# Nanobody variants against an SRPBCC domain-containing protein

The target was an SRPBCC domain-containing protein from Pseudomonadota.

Target sequence: MEFFAQVPAPAATPEQLQTLLTIADLPRWCASLYAVRRANGQRGEIETLWGVFEVTREPIRGGVRFSLPGCPNAFTWSVTTGLPPEPGTIVVHATINRTGHDPDFIESIETFVSDWGTGLRQGLTG

Starting nanobody, numbered sequentially: QVQLVETGGGLVQPGGSLRLSCTASGFSVSDYNMTWYRQAPGKQRELVAVINSITGKKNYTDSVRGRFTISRDNTKNMVYLQMNSLKPEDTAVYYCNVASGDSWGQGTQVTVSS

Folding the sequences together gives this model.
Amino acid sequence: MEFFAQVPAPAATPEQLQTLLTIADLPRWCASLYAVRRANGQRGEIETLWGVFEVTREPIRGGVRFSLPGCPNAFTWSVTTGLPPEPGTIVVHATINRTGHDPDFIESIETFVSDWGTGLRQGLTG
Amino acid sequence: QVQLVETGGGLVQPGGSLRLSCTASGFSVSDYNMTWYRQAPGKQRELVAVINSITGKKNYTDSVRGRFTISRDNTKNMVYLQMNSLKPEDTAVYYCNVASGDSWGQGTQVTVSS
Repeated sequence: MEFFAQVPAPAATPEQLQTLLTIADLPRWCASLYAVRRANGQRGEIETLWGVFEVTREPIRGGVRFSLPGCPNAFTWSVTTGLPPEPGTIVVHATINRTGHDPDFIESIETFVSDWGTGLRQGLTG
Repeated sequence: QVQLVETGGGLVQPGGSLRLSCTASGFSVSDYNMTWYRQAPGKQRELVAVINSITGKKNYTDSVRGRFTISRDNTKNMVYLQMNSLKPEDTAVYYCNVASGDSWGQGTQVTVSS
């Protein structure tokens, strides 16, 4: 299943996203990511609305990807910009490897991408 | 250096209220997600509440949602936890921290007992 948030950000660049969106700063950008227990390079441990997870970070074309390797649903999200069809838009794209989940869990992922959108909109304009 | 001082704990009856305060120094509370944690005897420290630095969105663990409120006063560099409808299971030492921080204060004891 896939989930999206879009943020108009004509001045944002992929390099800016890769600089700003670190594991250590994750809770700042997304209210659903509560705290960082540790961060070491491209790996860490975070407290989320779903509990505590290991997290990995990977620079990708357009920005950055994060993954929860211990998640049974293979939860992964990316934050990218400068890509067609709307290169002036930041796209938050979250995925899970299954369909037919609990409605409360689906709502929690929708909350997660919405919190990313709100944090990016407010933090990049500020 | 980062310092955090928690105050406002005490003994209270079930259904009562307390307001905890966190005085921060060495950083601005407006620049970081601020959190409250609690630790009951023999248990691990657990997150209770967080306030997002960018959006101001507040999040709570399920057991306190609707009863506790986190807030901050950026001019005083303070964070608060308003605790209403207290239950015996809320008994713990309460700590504030930055969301990514390793510096801990002494905490403040909250005891809910009839």

All structures and effects on binding described here came from computational prediction, and none from laboratory measurement.

## CDR2 and CDR3 side chains

The first variant carried T55L/A99D, written here as T55->L/A99->D. In the starting design, the initial reference, binder T55 in CDR2 rested against target T118, and A99 in CDR3 against target A35. Predicted binding was far weaker in the variant than in the reference. No reliable complex emerged, so the new contacts were unknown; crowding by leucine or partial burial of the aspartate charge could have been responsible.

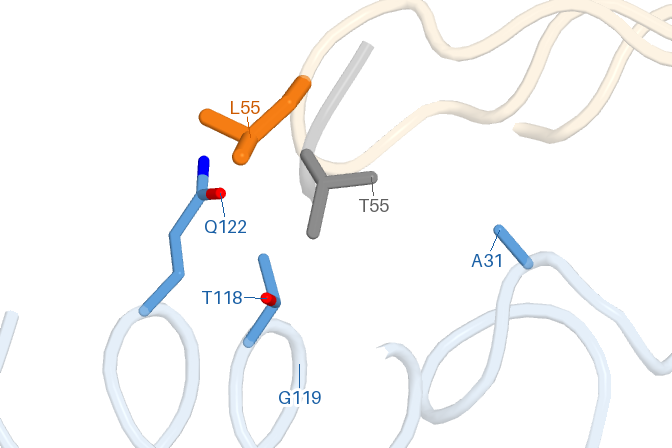
T55->L near target A31, T118, G119 and Q122, with the old side chain gray, the new one orange and target residues blue. The close-ups each come from a single predicted structure, whose polar contacts are dashed; the text follows the consensus of the predictions, so the two can differ.

S53->A/K57->R altered a serine that grazed target R28 and a lysine that lay against target A31 and D115, forming a salt bridge with the latter. The prediction marked this variant as probably a worse binder. A53 still grazed R28, and R57 kept the lysine's interactions, so the contacts did not explain the decline.

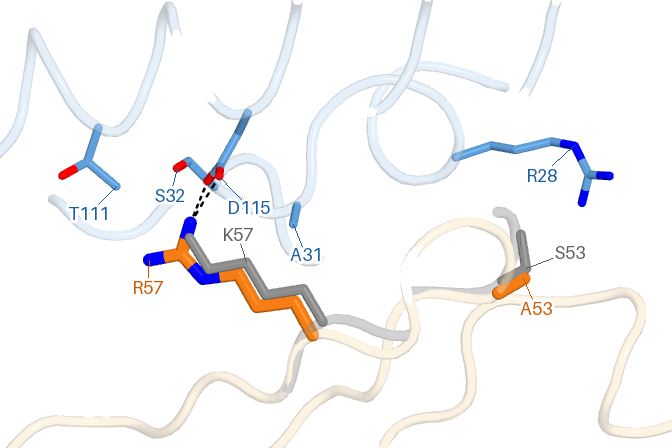
S53->A/K57->R with target R28, A31 and D115.

K57->Y/S100->W replaced the same lysine and a CDR3 serine that hydrogen-bonded to the backbone of target A24. Following these changes, the nanobody was predicted to bind far more weakly. Its position on the target was uncertain. Tyrosine could not have kept the salt bridge, and tryptophan may have been too large for the serine's site.

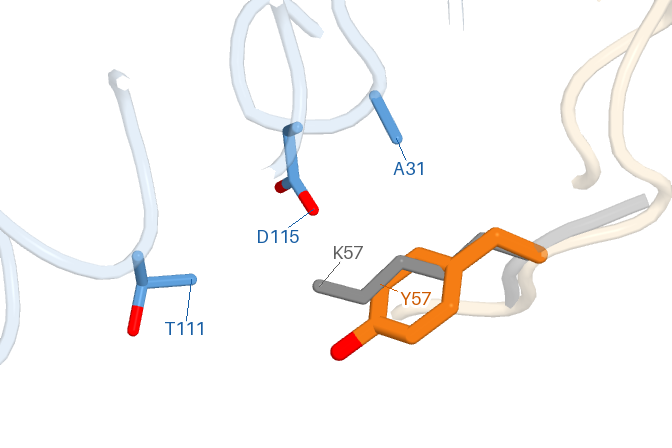
K57->Y near target A31, T111 and D115, overlaid on the reference pose.

## CDR1 and CDR2 around target P27 and R28

D31->Y/G101->S changed a CDR1 aspartate that made a backbone hydrogen bond to target R28 and a CDR3 glycine with no consistent target contact. Computed binding came out stronger than for the reference, and this variant became the new reference. Y31 lay against R28, S101 made no lasting contact, and binder A99 lost its contact with target A35. Aromatic rings pair well with arginine, which may explain the gain, although an effect of S101 on loop shape could not be excluded.

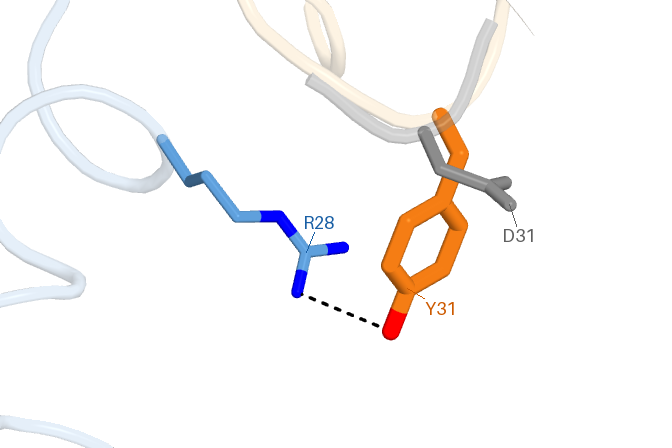
D31->Y beside target R28.

In N33->V/K57->R, the original asparagine touched target P27 and hydrogen-bonded to its backbone, while the lysine paired with target D115. With both changes in place, the modelled binder fell far short of the reference and had no well-defined binding position. Valine has no side-chain hydrogen-bonding group, a plausible cause, but K57->R had already appeared in a weaker variant and may have contributed.

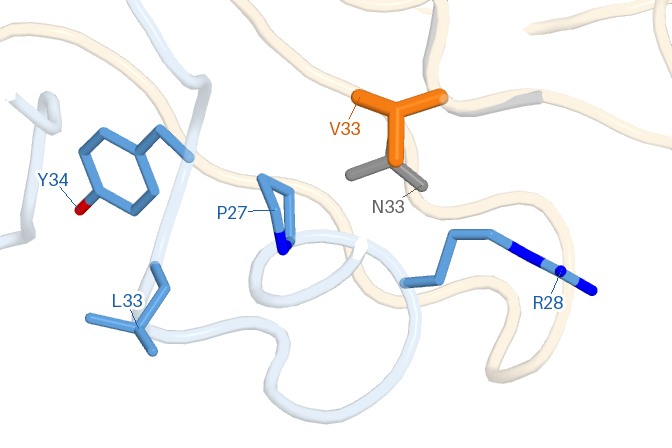
N33->V near target P27, R28 and Y34, overlaid on the reference pose.

N52->R/T55->A replaced an asparagine that hydrogen-bonded to the backbone of target P27 and R28 and touched target A31, and a threonine that now contacted target T118 and Q122. The changes seemed to hurt predicted binding greatly. No dependable complex was obtained. Arginine was probably too long to reproduce the close backbone bonds, and alanine offered less surface for packing.

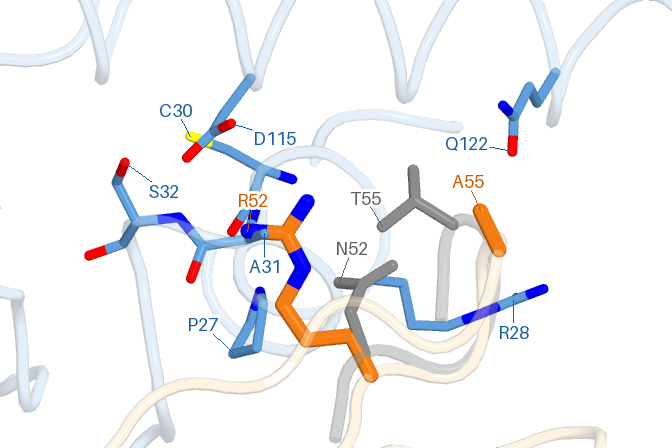
N52->R/T55->A near target P27, R28, A31 and Q122, overlaid on the reference pose.

Y31->T/S53->D involved two neighbors of target R28: the tyrosine lay against it, and the serine only brushed it. In this variant, predicted binding was stronger than in the reference, and both changes were carried forward alongside S101. D53 packed against R28 and formed a salt bridge with it, whereas T31 hardly reached it, and binder T55 lost contact with target Q122. The new charge pair probably outweighed the lost aromatic contact, although neither change was tested alone.

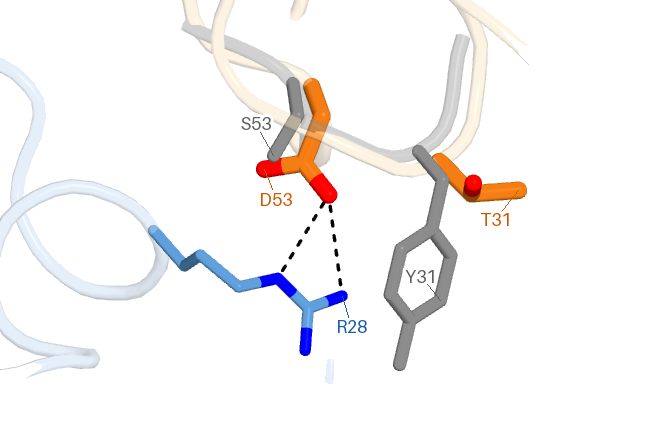
Y31->T/S53->D beside target R28.

## CDR2 around target A31 and D115

T31->H/N59->G changed the threonine at the edge of target R28 and an asparagine that hydrogen-bonded to the backbone of target A31 and leaned on target Y34. By prediction, this was probably a worse binder than the reference. H31 had no consistent contact, G59 only grazed Y34, and binder K57 lost its packing against target D115. Removal of the asparagine side chain likely loosened this end of CDR2.

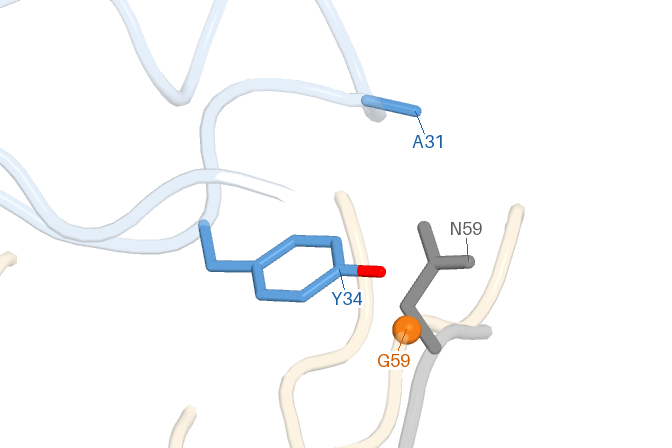
N59->G with target A31 and Y34.

D53->A/K57->R altered the binder's two salt-bridging residues, the partners of target R28 and D115 respectively. Following these changes, the nanobody was expected to bind far more weakly. A53 had no lasting contact, R57 kept the bridge to D115, and binder T31 gained a backbone hydrogen bond to R28. The same two residues had cost less when introduced into the design with S53, which suggested that the D53 salt bridge mattered.

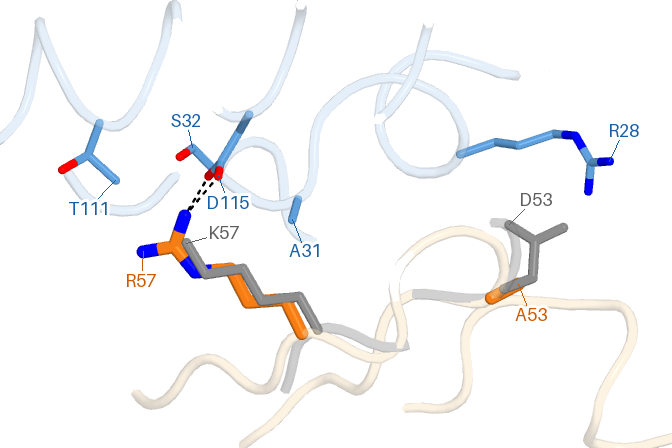
D53->A/K57->R with target R28, A31 and D115.

T31->L/K57->D replaced the threonine that skimmed target R28 and the lysine that met target A31 and D115. Computed binding came out far weaker than for the reference, and the new contacts could not be assigned. The charge reversal probably turned an attraction to D115 into a repulsion.

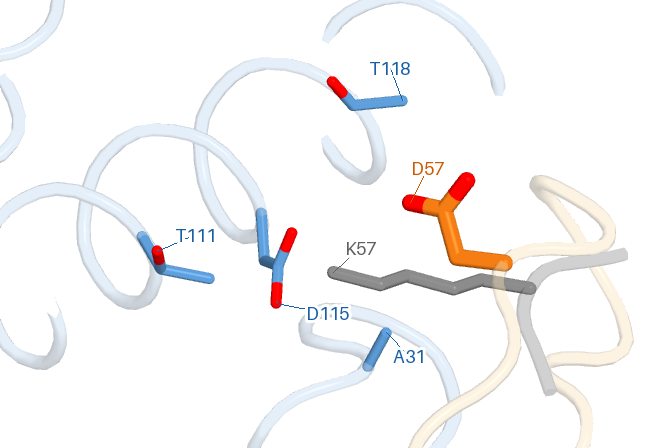
K57->D near target A31, T111, D115 and T118.

## The loops over target P27 to V36 and T118 to G123

N33->A/N52->R changed both asparagines that hydrogen-bonded to the backbone of target P27, with N52 also bonding to that of target R28. With these changes in place, the binder greatly underperformed the reference in the prediction and could not be placed reliably. Each position had now been altered in two much weaker variants, consistent with a need for short polar side chains against this stretch of backbone.

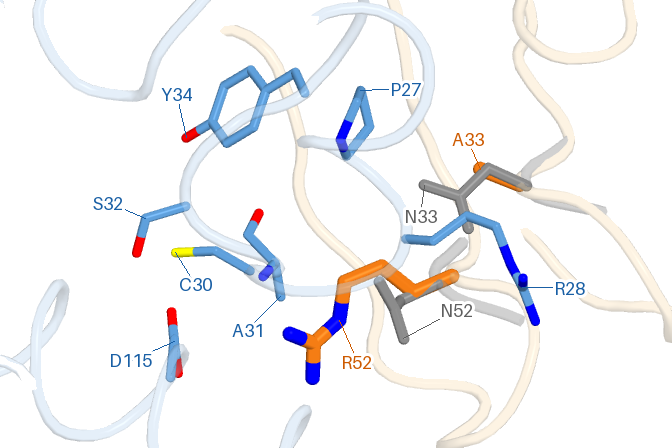
N33->A/N52->R near target P27, R28, A31 and Y34, overlaid on the reference pose.

D53->V/T55->H replaced the aspartate paired with target R28 and the threonine resting on target T118. The changes appeared to do substantial harm to modelled binding. No trustworthy arrangement was found. Valine could not supply the negative charge, and histidine may have fitted poorly against the helix carrying T118.

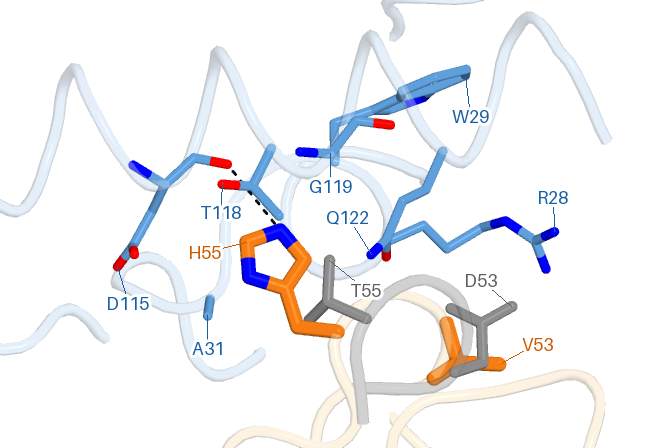
D53->V/T55->H near target R28, W29, T118 and Q122.

In I54->T/S100->H, the original isoleucine nestled among target R28, W29, G119, Q122 and G123. The serine, in this reference, touched target V36 and hydrogen-bonded to its backbone. Predicted binding was far weaker in the variant than in the reference, and the complex was poorly defined. The smaller, more polar threonine probably filled the space between the two target helices less well, although histidine could also have disturbed the CDR3 contact.

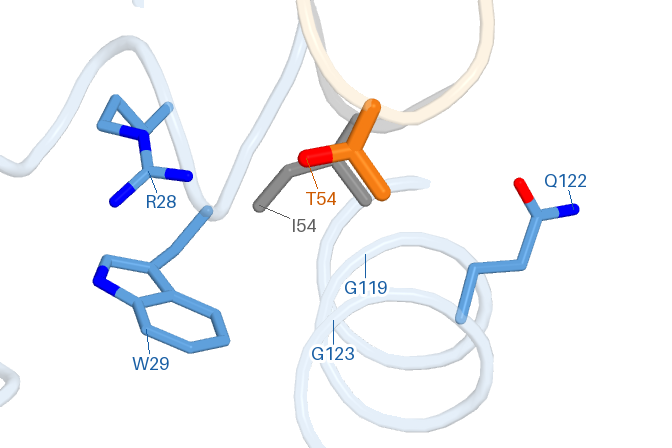
I54->T among target R28, W29, G119, Q122 and G123, overlaid on the reference pose.

D53->S/A99->V changed the salt-bridge partner of target R28 and an alanine that no longer had a consistent target contact. The prediction classed the variant as probably a much worse binder. S53 only brushed R28, and V99 reached target P27, while binder S100 lost both its hydrogen bond and its packing at target V36. The added hydrophobic contact apparently did not compensate for these losses.

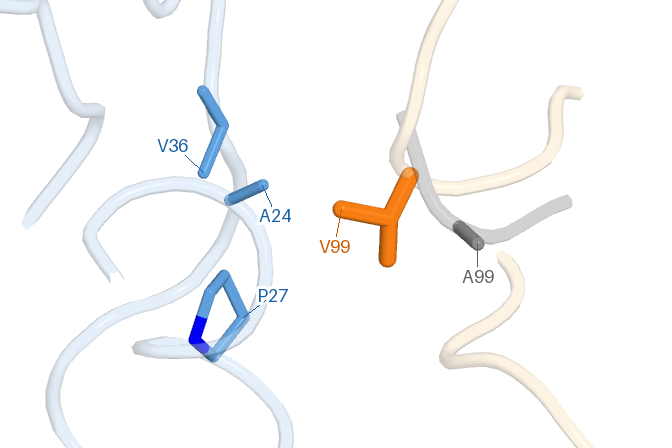
A99->V with target A24, P27 and V36.

N52->H/D53->S replaced the asparagine bonded to the backbone of target P27 and R28, together with the adjacent aspartate that paired with R28. Following these changes, the nanobody was predicted to bind far more weakly. H52 kept both backbone bonds and touched target C30 and A31, and binder N33 gained a hydrogen bond to the backbone of target Y34. However, S53 made no lasting contact, binder I54 lost target W29, and binder S100 lost target V36. Backbone hydrogen bonds thus seemed insufficient once the salt bridge and some packing were gone.

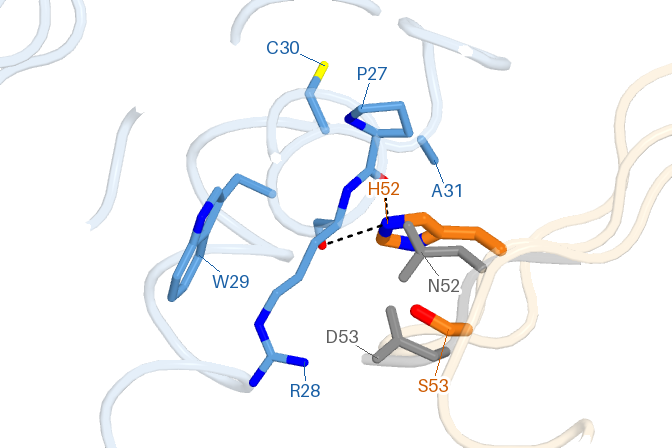
N52->H/D53->S with target P27, R28, W29, C30 and A31.

## Positions near target Y34 and the T118 helix

T55->P/N59->L altered the threonine on target T118 and the asparagine that bonded to the backbone of target A31 and touched target Y34. Computed binding came out far weaker than for the reference, with no credible placement on the target. Proline may have distorted the CDR2 turn, and leucine, though similar to asparagine in size, could not make a side-chain hydrogen bond.

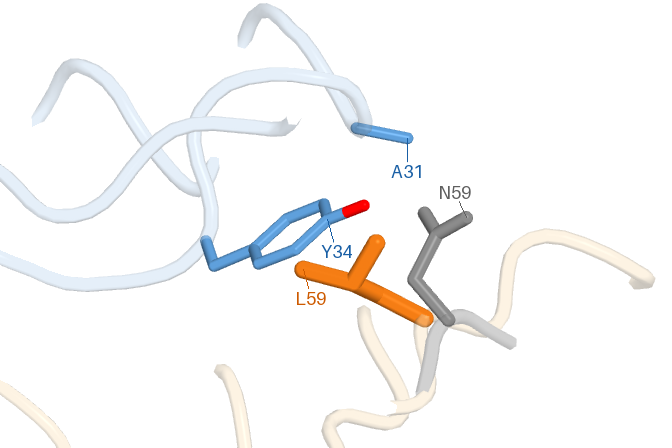
N59->L near target A31 and Y34, overlaid on the reference pose.

T35->R/I54->T changed a threonine that just reached target Y34 and the isoleucine lodged between the target helices bearing W29 and G119. With both in place, the modelled binder performed far below the reference, and its contacts were unresolved. This second large decline involving I54->T supported a preference for a hydrophobic residue there, although a bulky arginine near Y34 might also have interfered.

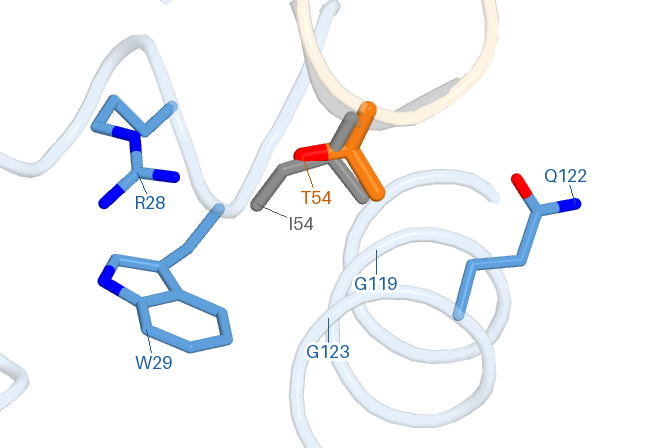
I54->T near target R28, W29, G119, Q122 and G123, superimposed on the reference pose.

## The whole interface

The best design overall was the Y31->T/S53->D variant, which differed from the start by D31->T/S53->D/G101->S. It was predicted to bind far better than the starting nanobody, and its interface was modelled with moderate confidence.

Final sequence: QVQLVETGGGLVQPGGSLRLSCTASGFSVSTYNMTWYRQAPGKQRELVAVINDITGKKNYTDSVRGRFTISRDNTKNMVYLQMNSLKPEDTAVYYCNVASSDSWGQGTQVTVSS

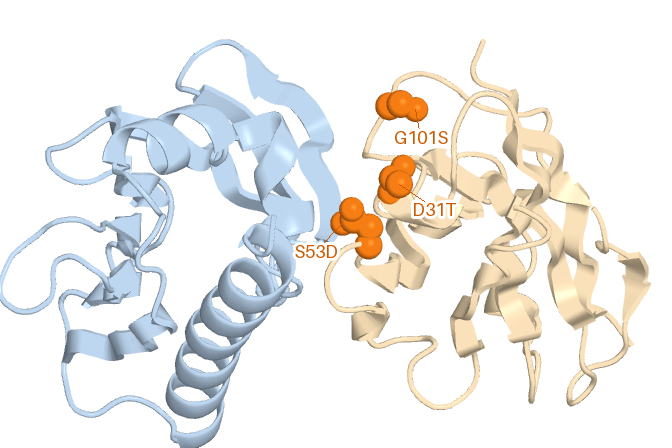
The final complex, with the target pale blue, the binder pale orange and the side chains changed by D31->T/S53->D/G101->S as orange spheres.

The predictions favored an interface carried mainly by CDR2, although all changes came in pairs and preferences at single positions remained inferences. The preferred binder had aspartate at 53 opposite target R28, lysine at 57 opposite target D115, hydrophobic isoleucine at 54 between the helices, and compact threonine at 55 against target T118. Asparagines at binder positions 33, 52 and 59 supplied hydrogen bonds to the target backbone at P27, R28 and A31, and a small serine at 100 did so at target V36. Binder framework residues Y37, L47 and V50 together contacted target Y34 and E47 but were never varied, while binder position 31 accepted quite different side chains.

The predictions argued against removing or reversing either salt-bridge charge, making position 54 smaller and polar, replacing the three asparagines, placing bulky residues at 55 or 100, or introducing proline at 55. Even the conservative K57->R appeared only in variants with weaker predicted binding. Overall, they favored short polar side chains against the target's exposed backbone, with a hydrophobic anchor flanked by charges complementary to target R28 and D115.